The target is a bacterial methylated-DNA--[protein]-cysteine S-methyltransferase.

Target sequence: MKTDTQALTFQQKIYWLVKQIPVGRVATYGQIAALCGWPRHARYVGYALYQVAPNSDIPWHRVVNAQGKISYAPQRQGTDELQRWRLEAEGIIFEAGDRINLRRYQWQPSVIVDELLIATETSAVG

Starting nanobody (VHH), numbered sequentially along the chain: EVQLLESGGGEVQPGGSLRLSCAASGFTFDDYLMSWYRQAPGKQREWVSTILDEGDNFYAESVKGRFTISRDNAKNTLYLQMSSLRAEDTAVYYCAALGFSGEDDDYGPDSAPEYWGQGTLVTVKP

Predicted starting complex, target first:
């Protein structure tokens, strides 16, 4: 089952990075994909976060699309409304057209986040 | 020319099993998320399952634990193993391909597929 040599998967990097998004900030699916080194995989980020349990410690609600909007879809079974509620509780203001002002709210990762990501990759390889 | 050709549909008793296949051509299969959708008579098409690769599968709640999605990239083929079939699983099942997106085109779980198959009918007898 488990092998002795493992590297962080794309999915594991996504979850680790999303945990670093501060309260009251958002990231885009494309931003998370790019930080993982896979800038063309925004759709995969969306699917990986969709399967996260709503009460998980992974703050999936802080990831939105490139237009600053959350996705409202029947297969989300109300998690789209929950996402909005959580963002509003964190102080994020939705503008006309249900848009978040990304210039105001988009997460700007620091050098410390980059160092932690590198350390995680070294630990997984080692 | 892109082609997605489903097969393996048919009639089955409740509790039975079927394996659907989808042969793909005309695009780089490995560069696409692959999905199954279904449409019951008189209802809207609904998402069933999506796969990036063997370790990254996603399922609609209604089919979790009963259906298994897989792909064989060497054969350009997508599969859906269906078990514990119920009357409510009666539908036309569609193979679909979703290309990866760039940072500015990122999408959440409501992403629409670029290519669709013609469908294969699954009938679970009453």
């Amino acid at each position: 089952m488990k092998t002795d040599t493992q590297a962080l998967t794309f999915q594991q990097k996504i979850y680790w990075l999303v945990k670093q998004i501060p309260v009251g900030r958002v990231a885009t699916y494309g931003q998370i994909a790019a930080l993982c080194g896979w800038p063309r995989h925004a759709r995969y980020v969306g699917y990986a976060l969709y399967q996260v349990a709503p009460n998980s410690d992974i703050p999936w609600h802080r990831v939105v699309n490139a237009q600053g909007k959350i996705s409202y879809a029947p297969q989300r079974q109300g998690t789209d409304e929950l996402q909005r509620w959580r963002l509003e509780a964190e102080g994020i203001i939705f503008e006309a057209g249900d848009r978040i002002n990304l210039r105001r709210y988009q997460w700007q990762p620091s050098v410390i986040v980059d160092e932690l990501l590198i350390a995680t990759e070294t630990s997984a390889v080692g | 020319e892109v082609q997605l050709l489903e097969s393996g549909g048919g009639e089955v008793q409740p509790g039975g099993s079927l394996r659907l296949s989808c042969a793909a051509s005309g695009f780089t299969f490995d560069d696409y998320l692959m999905s199954w959708y279904r449409q019951a008579p008189g209802k809207q098409r609904e998402w069933v399952s999506t796969i990036l690769d063997e370790g990254d599968n996603f399922y609609a709640e209604s089919v979790k634990g009963r259906f298994t999605i897989s792909r064989d990239n060497a054969k350009n083929t997508l599969y859906l193993q269906m078990s514990s079939l119920r009357a409510e699983d009666t539908a036309v099942y569609y193979c679909a391909a979703l290309g990866f997106s760039g940072e500015d085109d990122d999408y959440g779980p409501d992403s629409a597929p670029e290519y669709w198959g013609q469908g294969t009918l699954v009938t679970v007898k009453p």

All structures and binding outcomes here are predictions, with no experimental measurements behind them.

## Variant 1: Y107L

Problem: Binder Y107, in CDR3, rests against target R43. What does Y107L do?

Solution: Predicted affinity decreases, so the starting design remains the parent. L107 has no stable contact, although binder P109 gains target Y29 and G46. Leucine may be a poor substitute for a flat ring beside arginine.

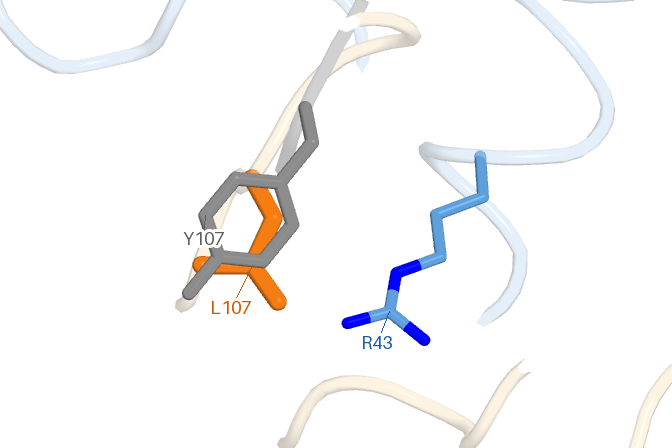
Y107L near target R43, with the old side chain gray, the new one orange and the target blue. Dashes in these pictures mark polar contacts in a single prediction; the description keeps to bonds found in a majority of the models.

## Variant 2: E114S

Problem: Binder E114, in CDR3, forms a salt bridge with target R43. How does E114S fare?

Solution: It comes out behind in the prediction. S114 makes no lasting contact, and binder framework residue W47 loses target Y50. Serine is short and neutral, so the missing charge pair is the likely cost.

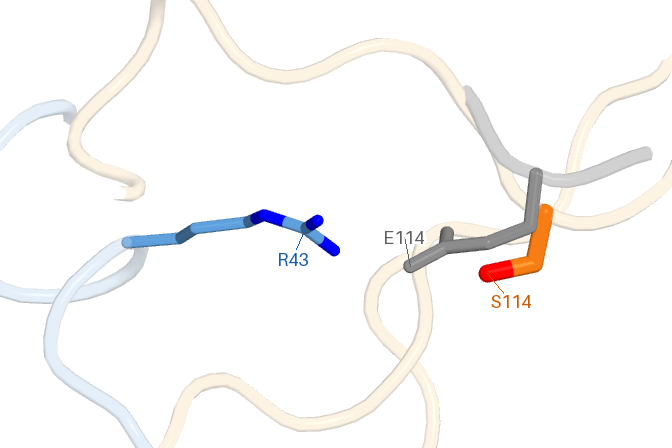
E114S beside target R43.

## Variant 3: L33W+G99Q+D110T+E114Y

Problem: Binder L33 in CDR1 touches target R43, which also hydrogen-bonds to the G99 backbone and pairs with E114 in CDR3. Binder D110 hydrogen-bonds to target S71. What follows from L33W+G99Q+D110T+E114Y?

Solution: The calculation strongly disfavors it and gives no reliable binding arrangement. Three larger side chains may crowd target R43 as its salt bridge disappears, but no single edit can be blamed.

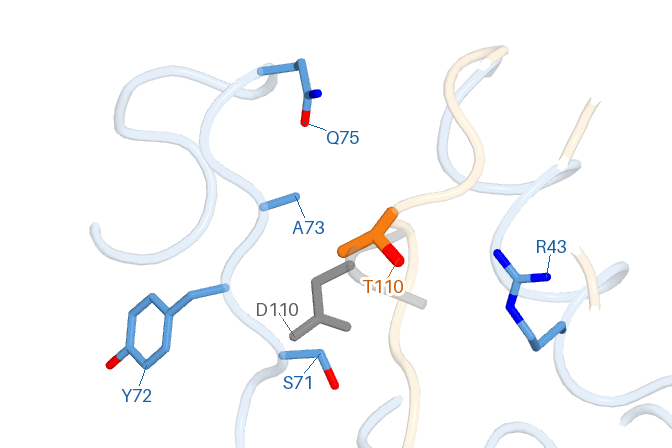
D110T with target R43, S71, Y72, A73 and Q75.

## Variant 4: T50Q

Problem: Binder T50, in CDR2, lies against target Y47. What is the effect of T50Q?

Solution: Predicted affinity decreases sharply, and the binder's placement becomes uncertain. Glutamine is longer than threonine and may not fit beside the target's ring.

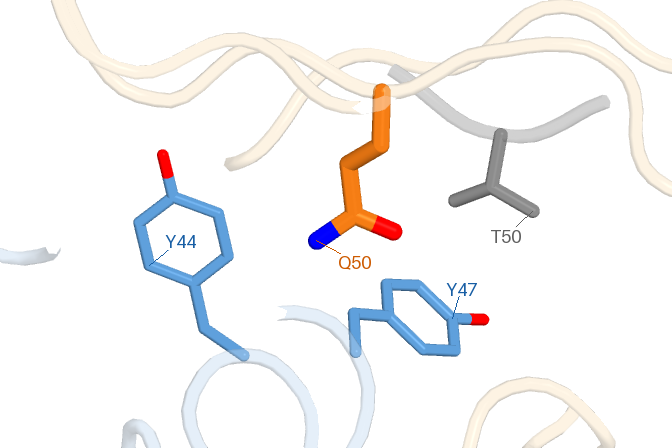
T50Q near target Y44 and Y47.

## Variant 5: Y107A

Problem: Y107A trims the binder ring that meets target R43 to a methyl group. How does it compare with the parent?

Solution: It is less likely to bind, by the model. A107 only grazes target Y29, and binder S101 loses its backbone hydrogen bond with target R40. This suggests that the edit shifts other parts of CDR3.

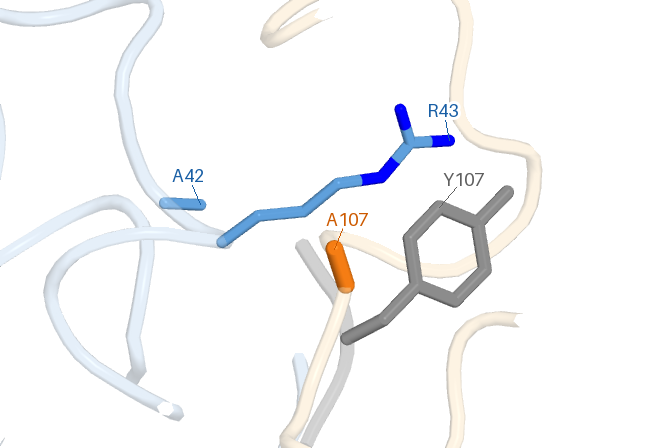
Y107A with target A42 and R43.

## Variant 6: S111T

Problem: Binder S111, in CDR3, touches target R43. What happens when S111T adds a methyl group?

Solution: The edit is predicted to impair binding. No dependable structure shows why, though a branched side chain may be awkward so close to the arginine.

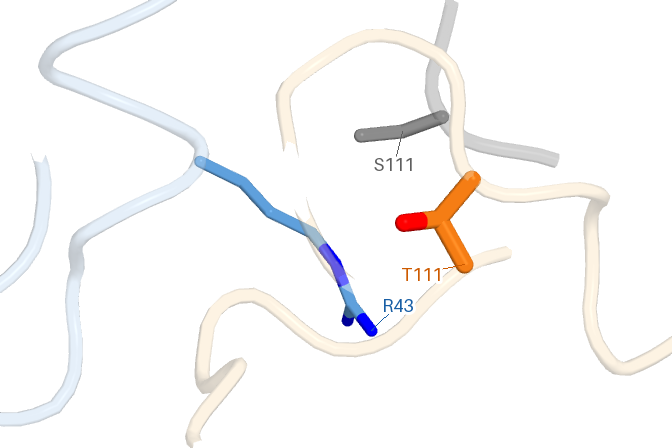
S111T next to target R43.

## Variant 7: D56N+F58L+G99Y+E114D

Problem: In CDR2, binder D56 hydrogen-bonds to target Y44, and binder F58 covers target Y44, Y47, A48 and Q51. Binder G99 and E114 hold target R43. How does D56N+F58L+G99Y+E114D fare?

Solution: It comes out far behind in the prediction, with contacts unresolved. Three edits are fairly conservative, which makes the added bulk of G99Y a suspect, but its effect is not isolated.

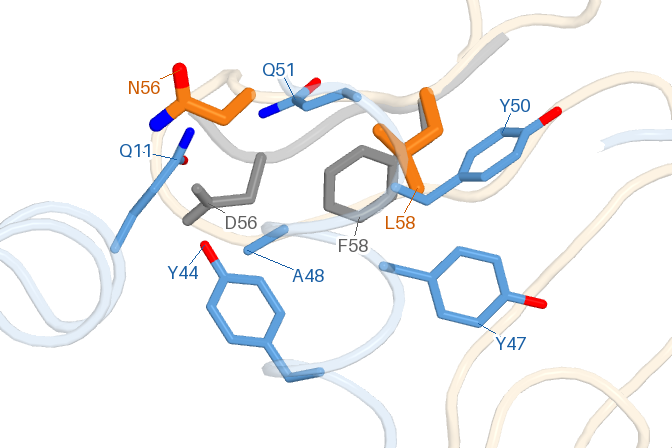
F58L and D56N overlaid on the parent's pose, near target Q11, Y44, Y47, A48 and Q51.

## Variant 8: S101Q

Problem: Binder S101, in CDR3, shares a backbone-to-backbone hydrogen bond with target R40. What does S101Q change?

Solution: Predicted affinity stays about level, and the parent is kept. Q101 leans against target R40 in place of the hydrogen bond, so one contact may offset the other.

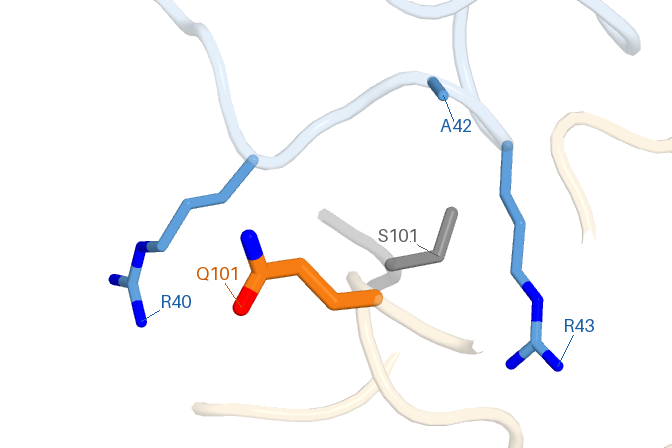
S101Q with target R40, A42 and R43.

## Variant 9: D106E+Y107E+P109S+A112W

Problem: In CDR3, binder D106 touches target Y29 and A42, and binder P109 meets target Y50. Binder Y107 contacts target R43, which binder A112 only brushes. What does D106E+Y107E+P109S+A112W do?

Solution: The calculation disfavors it and cannot place the binder reliably. Losing a rigid proline while adding a bulky tryptophan could reshape the loop, though the four effects cannot be separated.

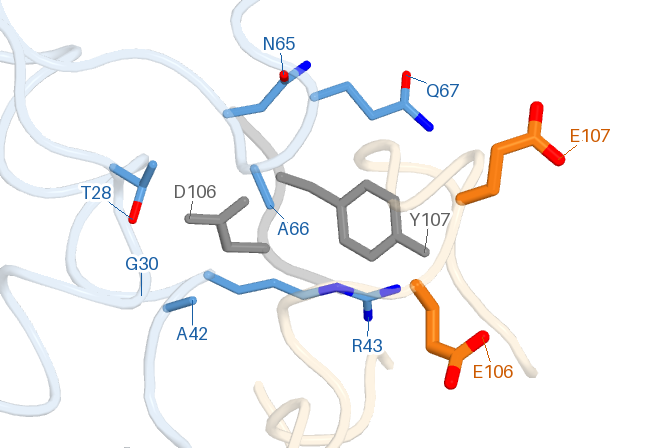
Y107E and D106E overlaid on the parent's pose, near target G30, A42, R43 and N65.

## Variant 10: F58L+G99Y+E103R+G108D

Problem: Binder F58 lies on the target helix bearing Y44 and Y47, and the binder's G99 backbone bonds to target R43. CDR3 residues E103 and G108 lack stable target contacts. Where does F58L+G99Y+E103R+G108D land?

Solution: By the model, it is much less likely to bind. No trustworthy complex emerges. Replacing two glycines might distort CDR3, but any of the edits could contribute.

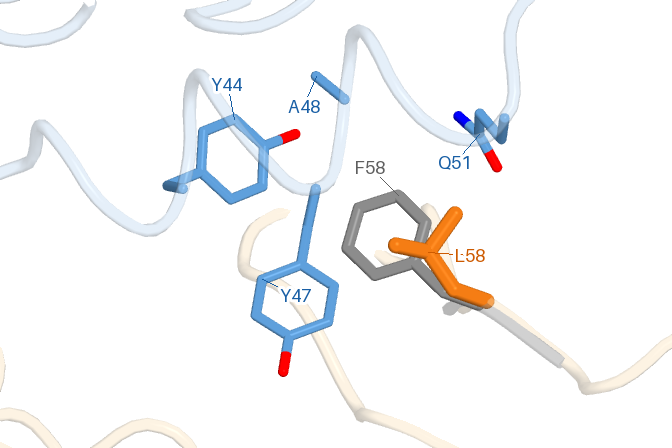
F58L overlaid on the parent's pose, with target Y44, Y47, A48 and Q51.

## Variant 11: S111Y

Problem: S111Y puts an aromatic ring where the binder's serine touches target R43. What is the result?

Solution: It probably comes out behind in the prediction. Y111 makes only a glancing contact with target Y47 and no longer lies against R43. Taken with S111T, this hints that the site suits a very small side chain.

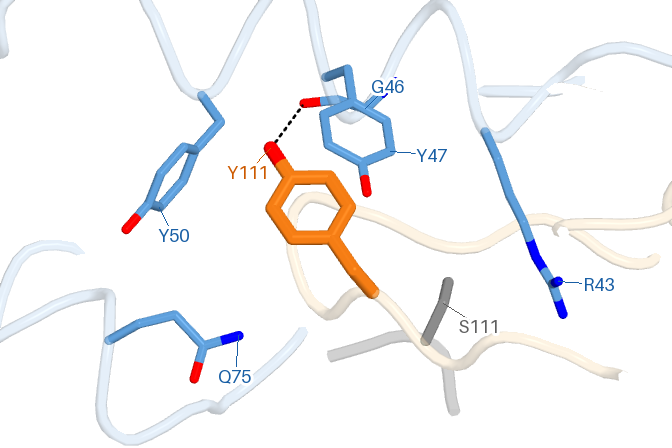
S111Y among target R43, G46, Y47, Y50 and Q75.

## Variant 12: P109N

Problem: Binder P109 sits against target Y50. How does P109N affect the design?

Solution: Predicted affinity decreases, and the new contacts are uncertain. Proline restrains the backbone and offers a nonpolar ring to tyrosine, and asparagine probably replaces neither function.

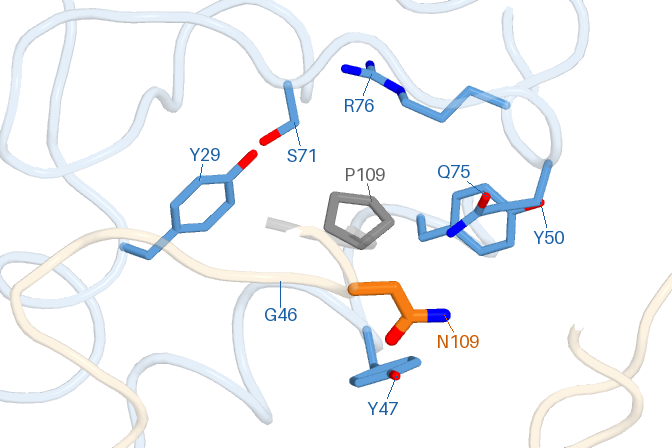
P109N overlaid on the parent's pose, near target Y29, G46, Y47 and Y50.

## Variant 13: G108A

Problem: Binder G108 has no persistent contact with the target. What does G108A do?

Solution: It is disfavored by the calculation, with no well-defined pose. Contacts do not explain this result. Glycine may permit a bend in CDR3 that even alanine strains.

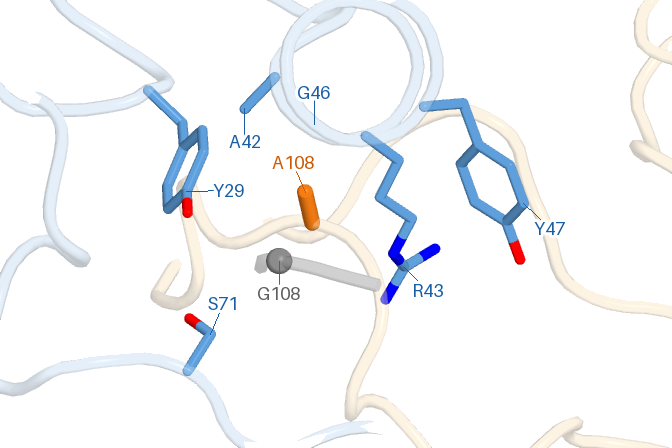
G108A with target Y29, A42, R43, G46, Y47 and S71.

## Variant 14: G108D

Problem: G108D places an acidic side chain at the same binder glycine, which has no regular target partner. How does it fare?

Solution: It is predicted to impair binding greatly. The bound geometry is again unclear, but aspartate may add poorly accommodated bulk and charge to the cost of losing glycine.

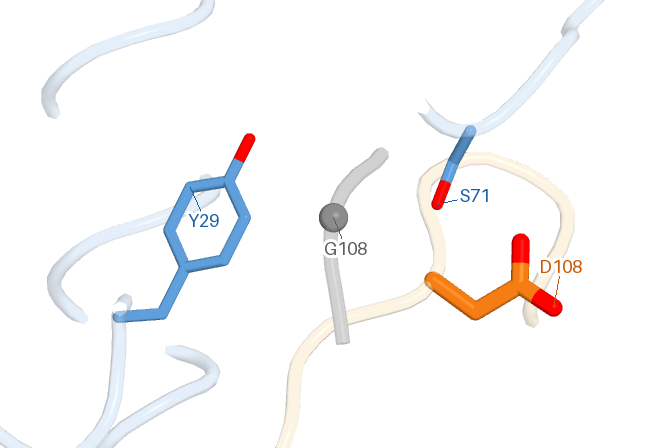
G108D near target Y29 and S71.

## Variant 15: F58P

Problem: Binder F58 spans target Y44, Y47, A48 and Q51. What follows from F58P?

Solution: The variant comes out behind in the prediction, and its placement is unreliable. Proline has less reach and no backbone NH, so it may both uncover this patch and disturb the CDR2 backbone.

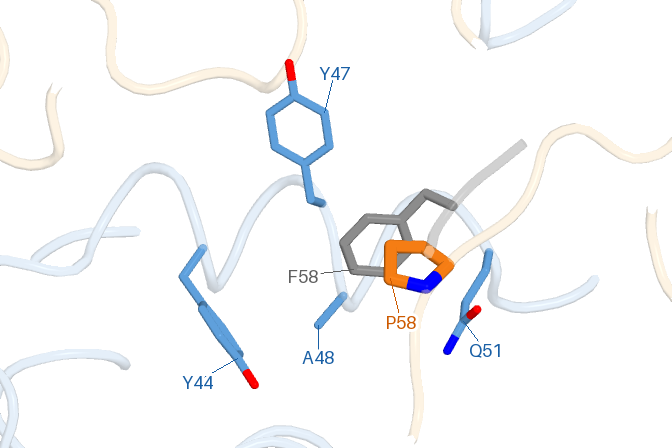
F58P facing target Y44, Y47, A48 and Q51.

## Variant 16: L33K+D56E+G99Y+D106I

Problem: Binder L33 and G99 contact target R43, binder D56 bonds to target Y44, and binder D106 touches target Y29 and A42. What does L33K+D56E+G99Y+D106I do?

Solution: Predicted affinity decreases steeply, with no credible arrangement to inspect. Lysine could repel target R43, and tyrosine could crowd it. Every variant replacing binder G99 has fallen far behind, though always with other edits present.

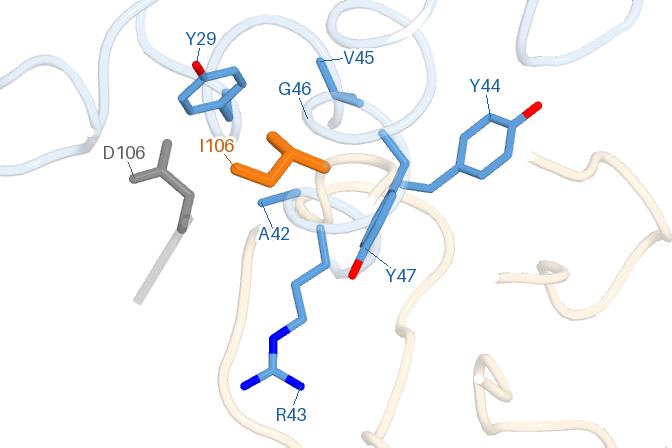
D106I overlaid on the parent's pose, near target Y29, A42, R43 and Y44.

## Variant 17: F58L

Problem: F58L swaps the binder ring on target Y44, Y47, A48 and Q51 for a branched aliphatic side chain. How does it fare alone?

Solution: It is favored by the calculation and becomes the parent. L58 keeps those partners and adds target Q11. Binder D56 now touches target T9 and F10 and hydrogen-bonds to the F10 backbone. Leucine may let CDR2 settle closer while covering the helix as proline could not. The setbacks in variants 7 and 10 therefore probably involve their other edits.

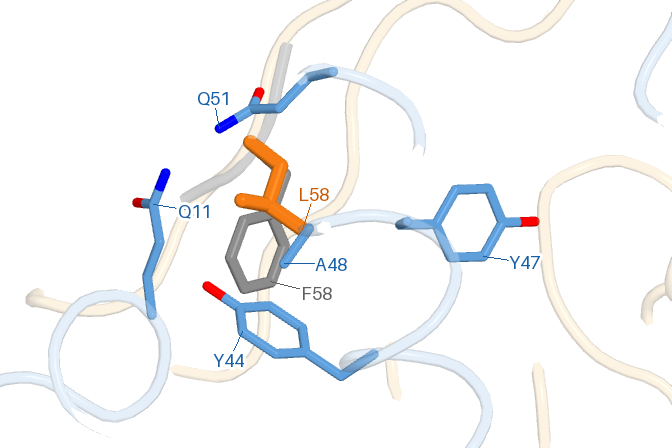
F58L with the old binder overlaid on the new pose, near target Q11, Y44, Y47, A48 and Q51.

## Variant 18: G55D+D56N+Y107D+E114D

Problem: In the new parent, binder G55 in CDR2 skims target T9, and binder D56 contacts target T9, F10, Q11 and Y44. Binder Y107 now lies against target Y29 and A42, while binder E114 pairs with target R43. What does G55D+D56N+Y107D+E114D do?

Solution: It comes out ahead in the prediction, and all four edits are kept. D55 still skims target T9, N56 retains only the hydrogen bond to the target F10 backbone, and D107 lightly touches target N65. D114 preserves the salt bridge. Binder S101 gains a backbone hydrogen bond with target A42, and binder E103 reaches target G30.

CDR3 may seat better, and extra negative charge may suit a surface bearing target R40 and R43. No edit can be credited individually.

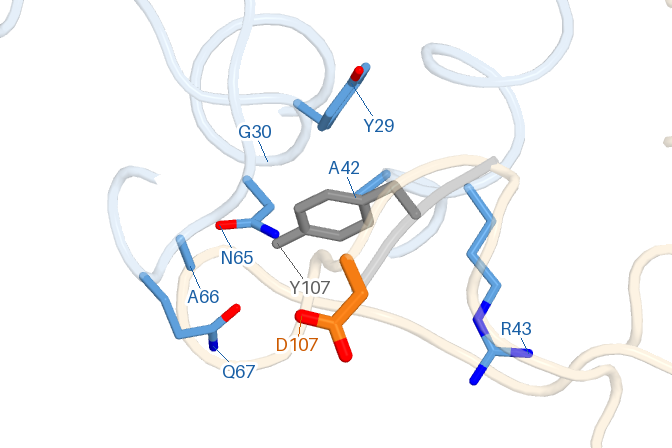
Y107D with target Y29, G30, A42, R43 and N65.

## What the predictions favor

The best design is variant 18, which carries G55D+D56N+F58L+Y107D+E114D relative to the start. It comes out far ahead of the start in the prediction, and its interface is modelled with moderate confidence.

Final sequence: EVQLLESGGGEVQPGGSLRLSCAASGFTFDDYLMSWYRQAPGKQREWVSTILDEDNNLYAESVKGRFTISRDNAKNTLYLQMSSLRAEDTAVYYCAALGFSGEDDDDGPDSAPDYWGQGTLVTVKP

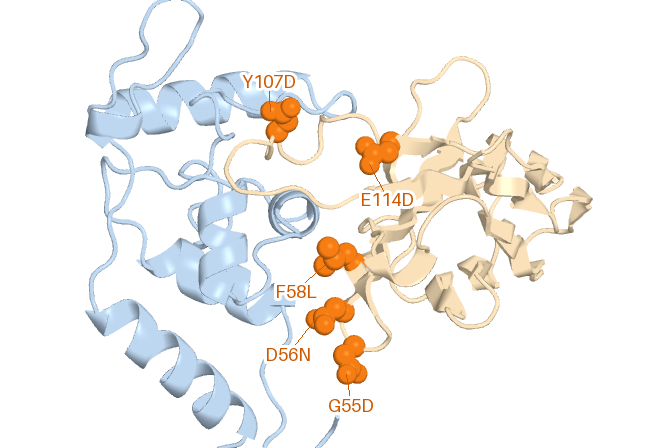
The final complex, with the target pale blue, the binder pale orange and side chains that differ from the start as orange spheres.

The predictions favor a binder that surrounds target R43, with an acidic side chain at position 114 for the salt bridge and nonpolar L33 and L98 alongside. Nearby, binder S101 bonds to the backbone of target R40, A42 and R43, although glutamine is tolerated there in the starting design.

Target Y44 and Y47 call for compact, largely nonpolar partners in CDR2, supported by framework W47. Binder position 58 does best with leucine, ahead of phenylalanine and then proline, and position 50 prefers threonine to glutamine. At binder position 56, aspartate or asparagine can hydrogen-bond to the target F10 backbone.

In CDR3, the calculation favors keeping G108, P109 against target Y29, G46 and Y50, a small serine at 111 and probably G99. Leucine and alanine are disfavored at 107, while aspartate is supported only in combination. The changes to avoid are removing the charge at 114, adding bulk around target R43, and replacing the glycines and proline that appear to shape the loop.